# Designing a minibinder against urease subunit gamma

The target is urease subunit gamma from Blochmanniella pennsylvanica, a small component of the enzyme that hydrolyses urea. The site is a largely helical surface, with hydrophobic side chains bordered by charged ones and a strand along one edge.

Target sequence: MKLLPREKDKLLLFTAALLAEKRRNRGLKLNYPEAIALISAVILEGAREGKSVAELMDVGKNVLTRDDVMIGVPEMITNVQVEATFSDGTKLVTVHDPII

Starting binder, 63 residues: GKSIKEIAREMFEMGVKQMKEFEKETGIPFKLFYSPLINGIAKAKNVSVEEAKEIFEEYIKEL

Backbone model:
């Protein structure tokens, strides 16, 4: 099976997100790439579930709290941008300041 | 004490180090995670994303 580069990136992103979720469930503080991966994956799953862009911008802000991440991580992430597939096409979802 | 600009630079450098460490740990390319940092540079310096990417790439060579 041959994947497009973008499809490979999504598989790797989901893999990182699964690791991040397991680490959070163990009580570990997430680092920068782990936080990005988990937020991004939630947005992608929400699009598949039929949520709108507007709904996902709100959902993305409720994935992680400051207590879930290492010190400084919220400030490193000014936004997360995810290209997601919706029933009416592929759209860019931008979540500003997802960890407050 | 440190200035606001020094704190912002330290946070950026910490994010880069965490990305590189995660890549070493998992084999997952850090390019999947660098867009928020590049976008932050573009906004802070009021430059295009393409120009910010070049600035970012110079920064990571130093780290």
């Amino acid at each position: 099976m041959k994947l497009l580069p973008r499809e490979k990136d999504k598989l790797l992103l989901f893999t990182a997100a699964l690791l991040a979720e397991k680490r959070r469930n163990r009580g570990l503080k997430l680092n920068y790439p782990e936080a990005i991966a988990l937020i991004s994956a939630v947005i992608l799953e929400g699009a598949r579930e039929g949520k709108s862009v507007a709904e996902l911008m709100d959902v993305g802000k409720n994935v992680l709290t400051r207590d879930d991440v290492m010190i400084g991580v919220p400030e490193m992430i000014t936004n997360v941008q995810v290209e997601a597939t919706f029933s009416d096409g592929t759209k860019l979802v931008t979540v500003h300041d997802p960890i407050i | 004490g440190k200035s606001i600009k020094e704190i912002a630079r330290e946070m950026f450098e910490m994010g880069v180090k965490q990305m590189k460490e995660f890549e070493k740990e998992t084999g997952i390319p850090f390019k999947l995670f660098y867009s928020p940092l590049i976008n932050g540079i573009a906004k802070a310096k009021n430059v295009s994303v393409e120009e910010a990417k070049e600035i970012f790439e110079e920064y990571i060579k130093e780290l």

All structures and effects here come from a computer model's assessment of the interface, not from measurement. Each candidate makes a few swaps in the incumbent, the best binder so far, and is compared with it.

At the start, binder helix 1 lays Phe22 against target Ala16, Leu19, Pro33 and Glu34. A loop carrying Ile28 leads to helix 2, where binder Phe33, Pro36 and Leu37 cover the target stretch from Tyr32 to Ala37.

## Helix 1 and the connecting loop

### What follows from swapping methionine 11 to arginine and isoleucine 28 to valine?

Result: Predicted affinity decreases. In helix 1, Arg11 lies against target Glu75, whereas methionine touched Gly72. In the loop, the shorter valine keeps target Leu12 but loses Ala16. Either swap, or their combination, could be responsible, and the starting design remains the incumbent.

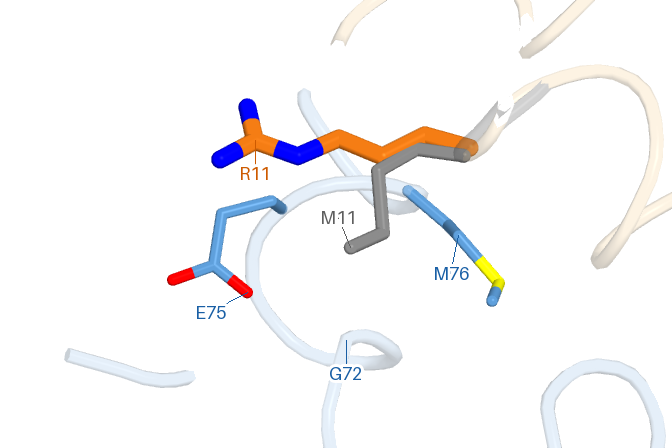
Methionine 11 to arginine near target Gly72, Glu75 and Met76, with the old side chain gray, the new one orange and target residues blue. Throughout, dashed lines are the polar contacts of just the one model drawn; the text follows the consensus of the predictions, so the two can differ.

### What if methionine 11 to arginine comes with methionine 19 to alanine and phenylalanine 30 to alanine?

Result: Predicted affinity increases greatly, and all three swaps enter the incumbent. Arg11 again trades target Gly72 for Glu75, plausibly a good neighbour for a positive charge, though no salt bridge appears. Ala19 gives up target Tyr32 and only grazes Pro33, while position 30 has no steady contact before or after. Binder Gln18 loses target Asn31. No single swap can be credited.

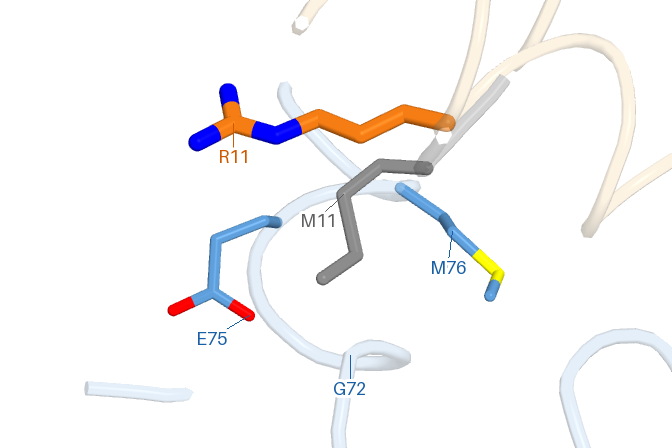
Methionine 11 to arginine, with target Gly72, Glu75 and Met76.

## Helix 2 and neighbouring contacts

### How does the binder fare with isoleucine 28 to leucine and proline 36 to phenylalanine?

Result: Predicted affinity decreases. Leu28 adds target Thr15 to Leu12 and Ala16, and Phe36 adds target Val80 to Ile36. However, hydrogen bonds disappear between binder Phe33's backbone and target Tyr32, and between binder Asn39 and target Asn79. The bulky ring may shift helix 2 out of position.

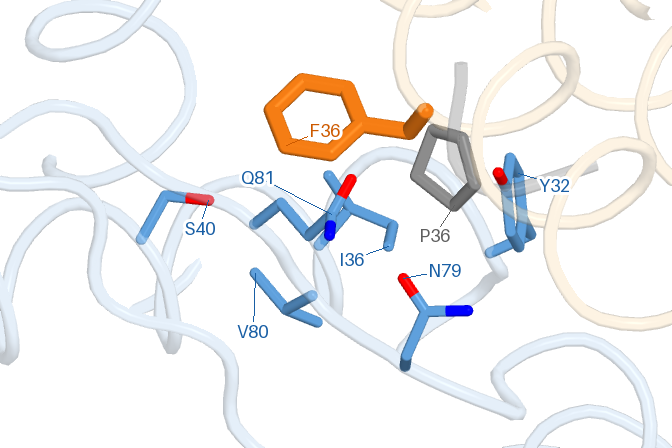
Proline 36 to phenylalanine, with target Tyr32, Ile36, Ser40 and Asn79 to Gln81.

### What comes of arginine 11 to lysine and leucine 37 to phenylalanine?

Result: The pair decreases predicted affinity. Lys11 retains the charge and the contact with target Glu75, and Phe37 still rests on target Tyr32. Binder Gln18 gains target Met76, but binder Pro36 leaves target Ile36, perhaps because the larger neighbour at 37 displaces it.

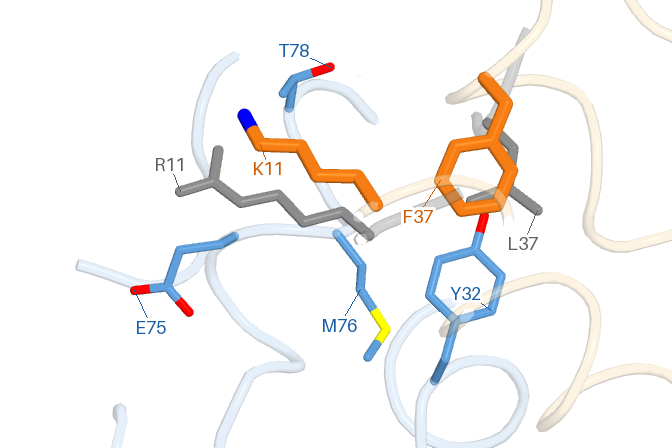
Arginine 11 to lysine and leucine 37 to phenylalanine, with target Tyr32, Glu75, Met76 and Thr78.

### What is the effect of phenylalanine 22 to isoleucine and lysine 43 to arginine?

Result: There is a large decrease in predicted affinity. Ile22 keeps target Pro33 and Glu34 but no longer reaches Ala16 or Leu19. Arg43 packs against target Thr78 and forms a salt bridge with Asp97, both of which lysine only brushed. Binder Arg11 and Gln18 also gain contacts, so the lost hydrophobic coverage at 22 is the likelier cause.

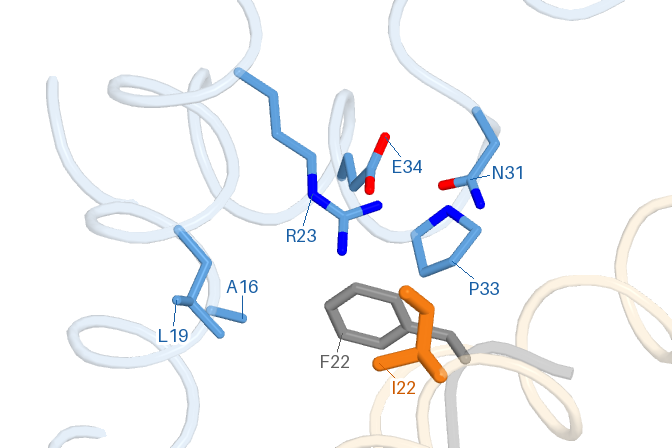
Phenylalanine 22 to isoleucine, with target Ala16, Leu19, Arg23, Asn31, Pro33 and Glu34.

### Where do lysine 31 to glutamate and leucine 32 to phenylalanine lead?

Result: Predicted affinity decreases. Phe32 keeps target Asp9 and Leu13 but loses Leu12, although binder Pro36 gains target Tyr32. A flat ring may fit here less well than branched leucine. Position 31 has no steady contact either way, but its charge reversal could still matter.

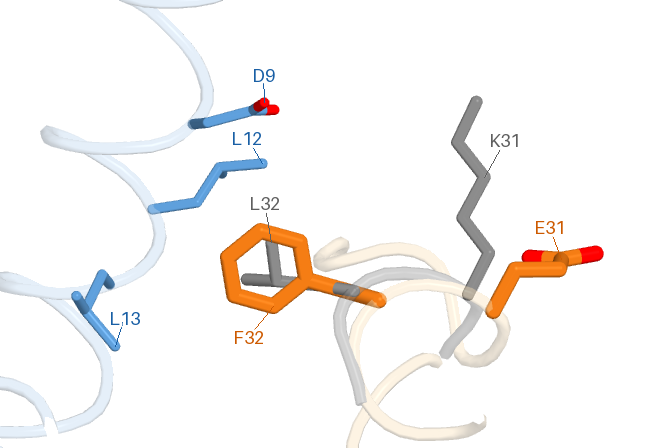
Leucine 32 to phenylalanine and lysine 31 to glutamate, with target Asp9, Leu12 and Leu13.

### What happens with arginine 11 to glutamate, phenylalanine 33 to leucine and lysine 43 to tyrosine?

Result: Predicted affinity decreases sharply, and the model finds no reliable placement for the binder, so new contacts are unknown. Glutamate puts a negative charge where arginine met target Glu75. Leucine removes the ring that covered target Pro33 and Ile36, and tyrosine replaces a lysine that hardly met the target. The first two seem the likelier causes.

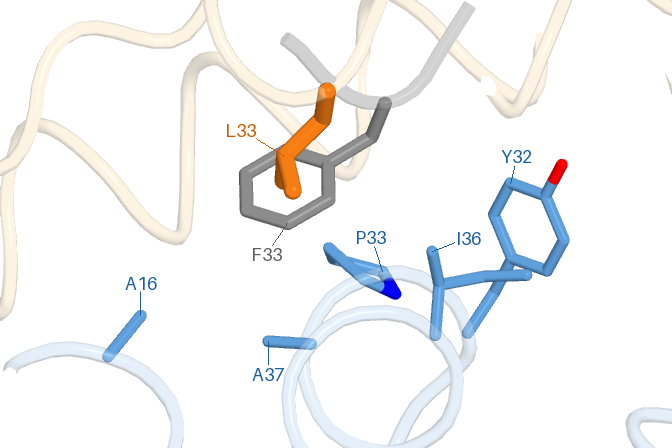
Phenylalanine 33 to leucine, with target Ala16, Tyr32, Pro33, Ile36 and Ala37.

### How do leucine 37 to tryptophan and glycine 40 to lysine compare with the incumbent?

Result: They decrease predicted affinity. Where leucine packed against target Tyr32, Trp37 hydrogen-bonds to it and reaches Met76. Lys40 loses glycine's faint touch on target Thr78. Binder Gln18 gains target Met76, and binder Pro36 gains a backbone hydrogen bond to target Asn79. These mostly added contacts do not explain the decrease.

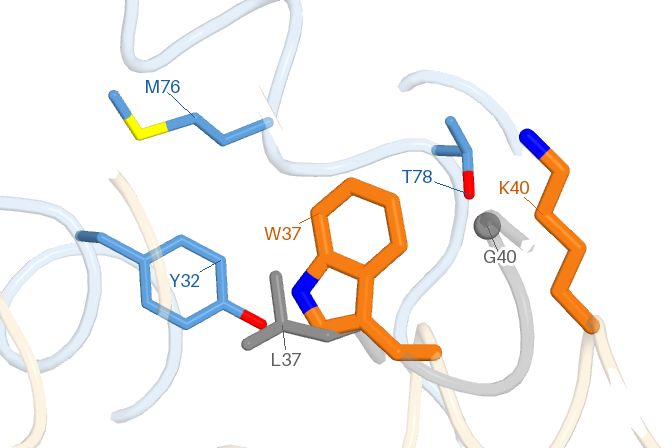
Leucine 37 to tryptophan and glycine 40 to lysine, with target Tyr32, Met76 and Thr78.

## The target's Met76 and Pro33 patches

### What do methionine 14 to lysine and lysine 45 to arginine do?

Result: Predicted affinity increases, and both swaps are carried forward. Lys14 lies against target Met76 as methionine did; its hydrocarbon stem can pack while its charged tip stays in water. Position 45 remains without steady contact, and binder Asn39 gains packing against target Asn79. Extra positive charge may suit the region around target Glu75, but neither swap is tested alone.

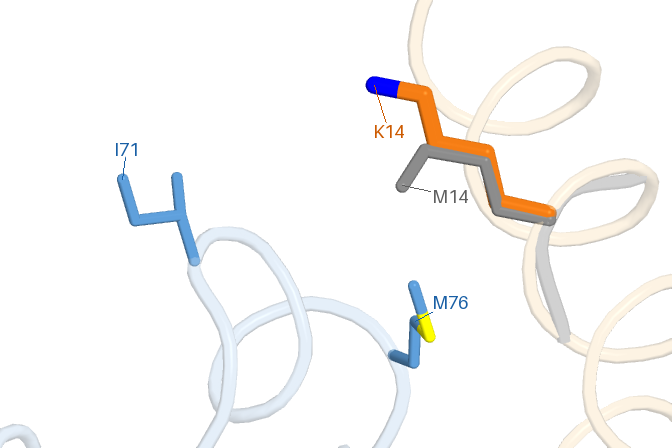
Methionine 14 to lysine, with target Ile71 and Met76.

### How does the design respond to isoleucine 28 to glutamate and phenylalanine 33 to isoleucine?

Result: Predicted affinity decreases steeply, with no trustworthy bound arrangement to inspect. Glutamate brings charge to a position that faced nonpolar target Leu12 and Ala16. Isoleucine removes the ring over target Pro33 and Ile36. Either could disrupt the fit.

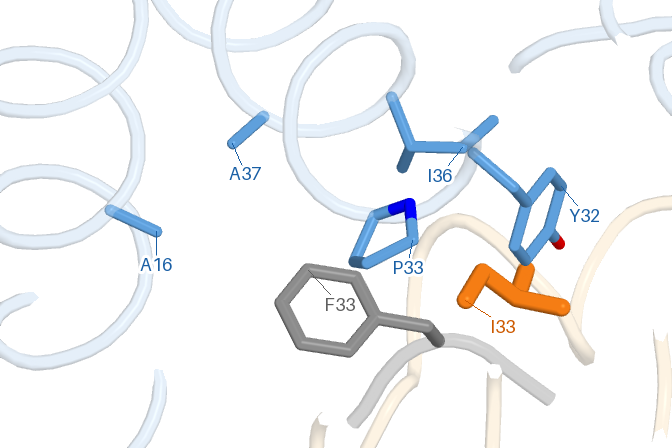
Phenylalanine 33 to isoleucine, laid onto the earlier design's pose, with target Ala16, Tyr32, Pro33, Ile36 and Ala37.

### What about lysine 14 to methionine, phenylalanine 22 to tryptophan and lysine 43 to histidine?

Result: A decrease in predicted affinity follows. Met14 and His43 retain target Met76 and Thr78, respectively. Trp22 keeps phenylalanine's partners and adds a hydrogen bond to target Glu34. Elsewhere, binder Ile28 loses target Leu12 and binder Asn39 loses its packing against target Asn79. The larger ring may nudge the binder, though undoing Lys14 could also contribute.

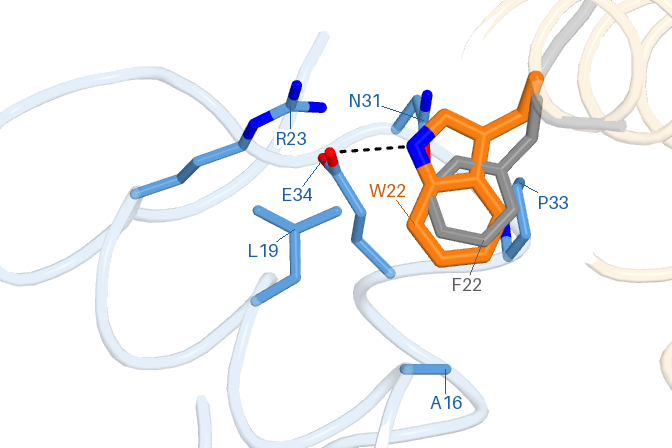
Phenylalanine 22 to tryptophan, with target Ala16, Leu19, Arg23, Asn31, Pro33 and Glu34.

## Around target Tyr32

### What changes with arginine 11 to threonine and glutamine 18 to glutamate?

Result: Predicted affinity decreases. Thr11 keeps target Glu75, Glu18 keeps its packing and hydrogen bond with target Tyr32, and both add Met76. Since contacts persist, charge is a plausible explanation: the binder loses a positive group and gains a negative one while facing an acidic residue.

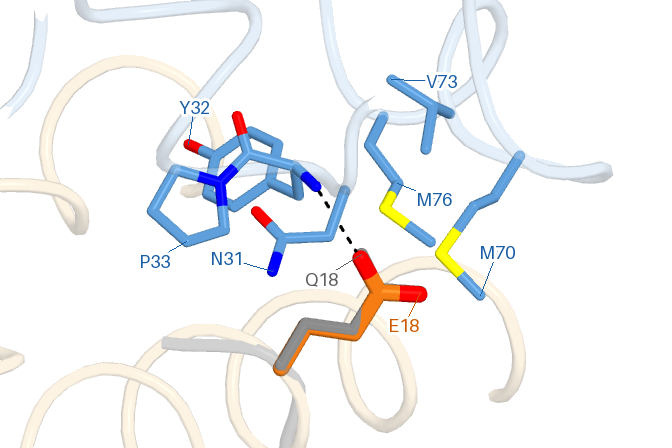
Glutamine 18 to glutamate, with target Asn31 to Pro33, Met70, Val73 and Met76.

### What follows from glycine 15 to proline, glutamine 18 to methionine and phenylalanine 33 to tyrosine?

Result: Predicted affinity decreases markedly. Pro15 presses against target Tyr32 and Met76, which glycine only skimmed, but proline tends to distort a helix. Met18 adds target Asn31, Val73 and Met76 yet cannot make glutamine's hydrogen bond to the Tyr32 backbone. Tyr33 keeps phenylalanine's contacts and adds packing against target Tyr32. Binder Arg11 loses target Glu75. Helix strain and the missing bond may outweigh the extra packing.

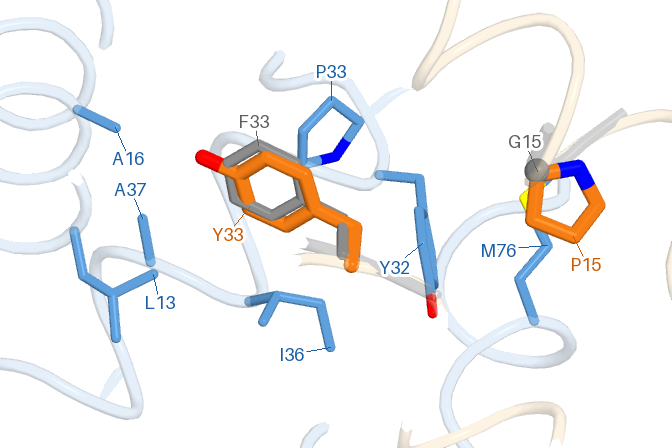
Phenylalanine 33 to tyrosine and glycine 15 to proline, with target residues including Tyr32, Pro33, Ile36 and Met76.

### How does a candidate with phenylalanine 22 to tyrosine, glutamate 25 to arginine and phenylalanine 33 to leucine fare?

Result: The decrease in predicted affinity is large, and the binder's placement is too uncertain to read contacts. Tyrosine adds a hydroxyl to a ring in mostly nonpolar surroundings. Arginine removes the acid that paired with target Arg23, though that acid also sat near like-charged Glu34. Every candidate without a ring at 33 has lost its reliable placement, which implicates that position without isolating it.

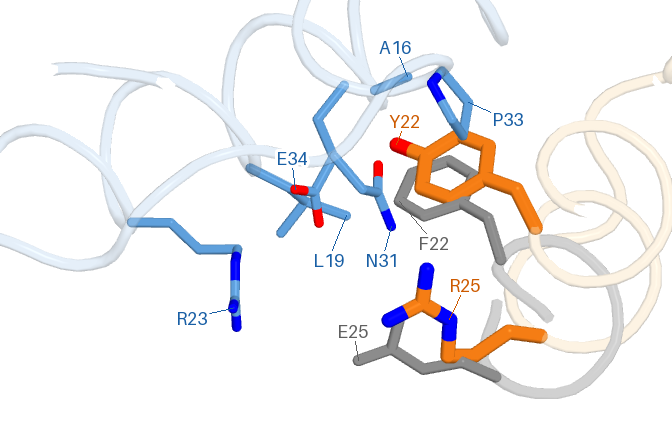
Phenylalanine 22 to tyrosine and glutamate 25 to arginine, with target Ala16, Leu19, Arg23, Asn31, Pro33 and Glu34.

### What is the outcome of glutamine 18 to asparagine and leucine 37 to tyrosine?

Result: Predicted affinity decreases substantially. Asn18 still touches target Tyr32 but loses the bond to its backbone, probably because it is one carbon shorter. Tyr37 keeps target Tyr32 and hydrogen-bonds to the backbone of Met76. Meanwhile binder Asn39 loses target Asn79 altogether, and binder Ile28 loses target Leu12.

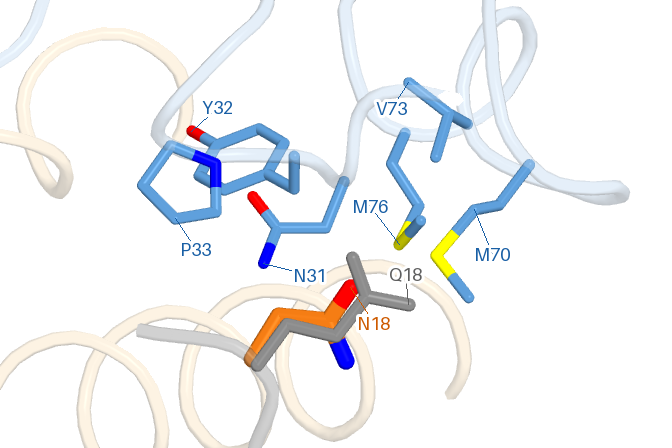
Glutamine 18 to asparagine, with target Asn31 to Pro33, Met70, Val73 and Met76.

### What do proline 36 to valine and leucine 37 to valine bring?

Result: They greatly decrease predicted affinity. Val36 adds target Tyr32 and Ile77 to Ile36, but Val37 scarcely reaches Tyr32, on which leucine rested. Binder Gly15, Gln18 and Ala19 gain contacts, while Arg11 loses target Glu75 and Phe33 loses target Ile36. This suggests a shifted fit, perhaps because valine is short and poorly suited to helices.

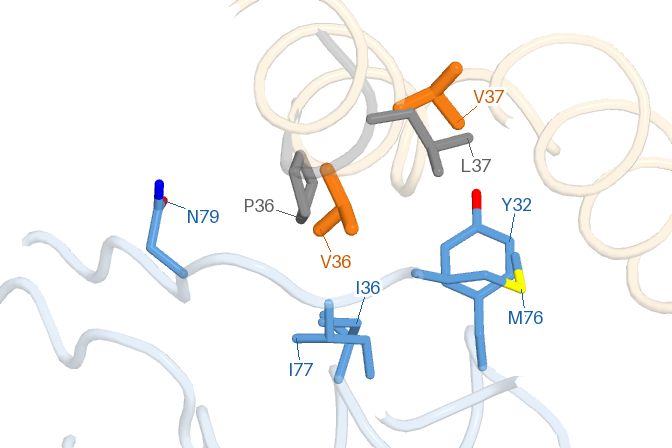
Proline 36 to valine and leucine 37 to valine, with target Tyr32, Ile36, Met76, Ile77 and Asn79.

## The loop beside target Leu12

### What happens with valine 16 to isoleucine and isoleucine 28 to valine?

Result: Predicted affinity increases, and both swaps are kept. Position 16 has no steady target contact before or after, and Val28 loses target Ala16 and only grazes Leu12. Elsewhere, binder Arg11 and Phe12 gain target Met76 and binder Phe33 gains target Tyr32, while binder Asn39 loses its packing against target Asn79. The binder may be settling differently. Val28 earlier accompanied a decrease, so its value remains uncertain.

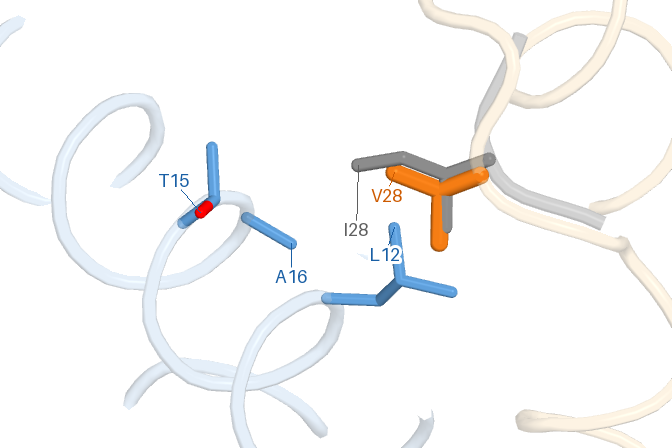
Isoleucine 28 to valine, with target Leu12, Thr15 and Ala16.

## The overall best design

This last candidate is the best, with a confidently modelled interface and far higher predicted affinity than the start. It carries Arg11, Lys14, Ile16, Ala19, Val28, Ala30 and Arg45.

Final sequence: GKSIKEIARERFEKGIKQAKEFEKETGVPAKLFYSPLINGIAKARNVSVEEAKEIFEEYIKEL

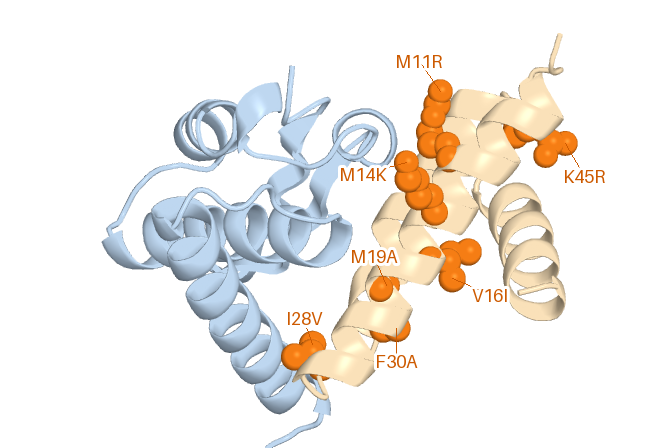
The final complex, with the target pale blue, the binder pale orange and side chains that differ from the start as orange spheres.

## What this target wants

Because swaps always come in groups, these preferences are inferences. The predictions favor phenylalanine at binder position 22, over target Ala16, Leu19 and Pro33, and at 33, over target Tyr32, Pro33 and Ile36. Around these rings, they favor leucine at 32 against target Leu12, compact proline at 36 against target Ile36, and leucine at 37 against target Tyr32.

Among polar positions, they favor keeping Gln18 for the target's Tyr32 backbone, Glu25 for its Arg23 and Asn39 for its Asn79. Long, positive side chains, Arg11 and Lys14, appear to suit the target's Glu75 and Met76 patch.

The predictions argue against removing either ring, adding bulk at 32, 36 or 37, shortening 18 or 37, placing proline at 15, or introducing acids at 11, 18 or 28. Added contacts often accompany lower predicted affinity, so preserving the central fit appears to matter more than enlarging it.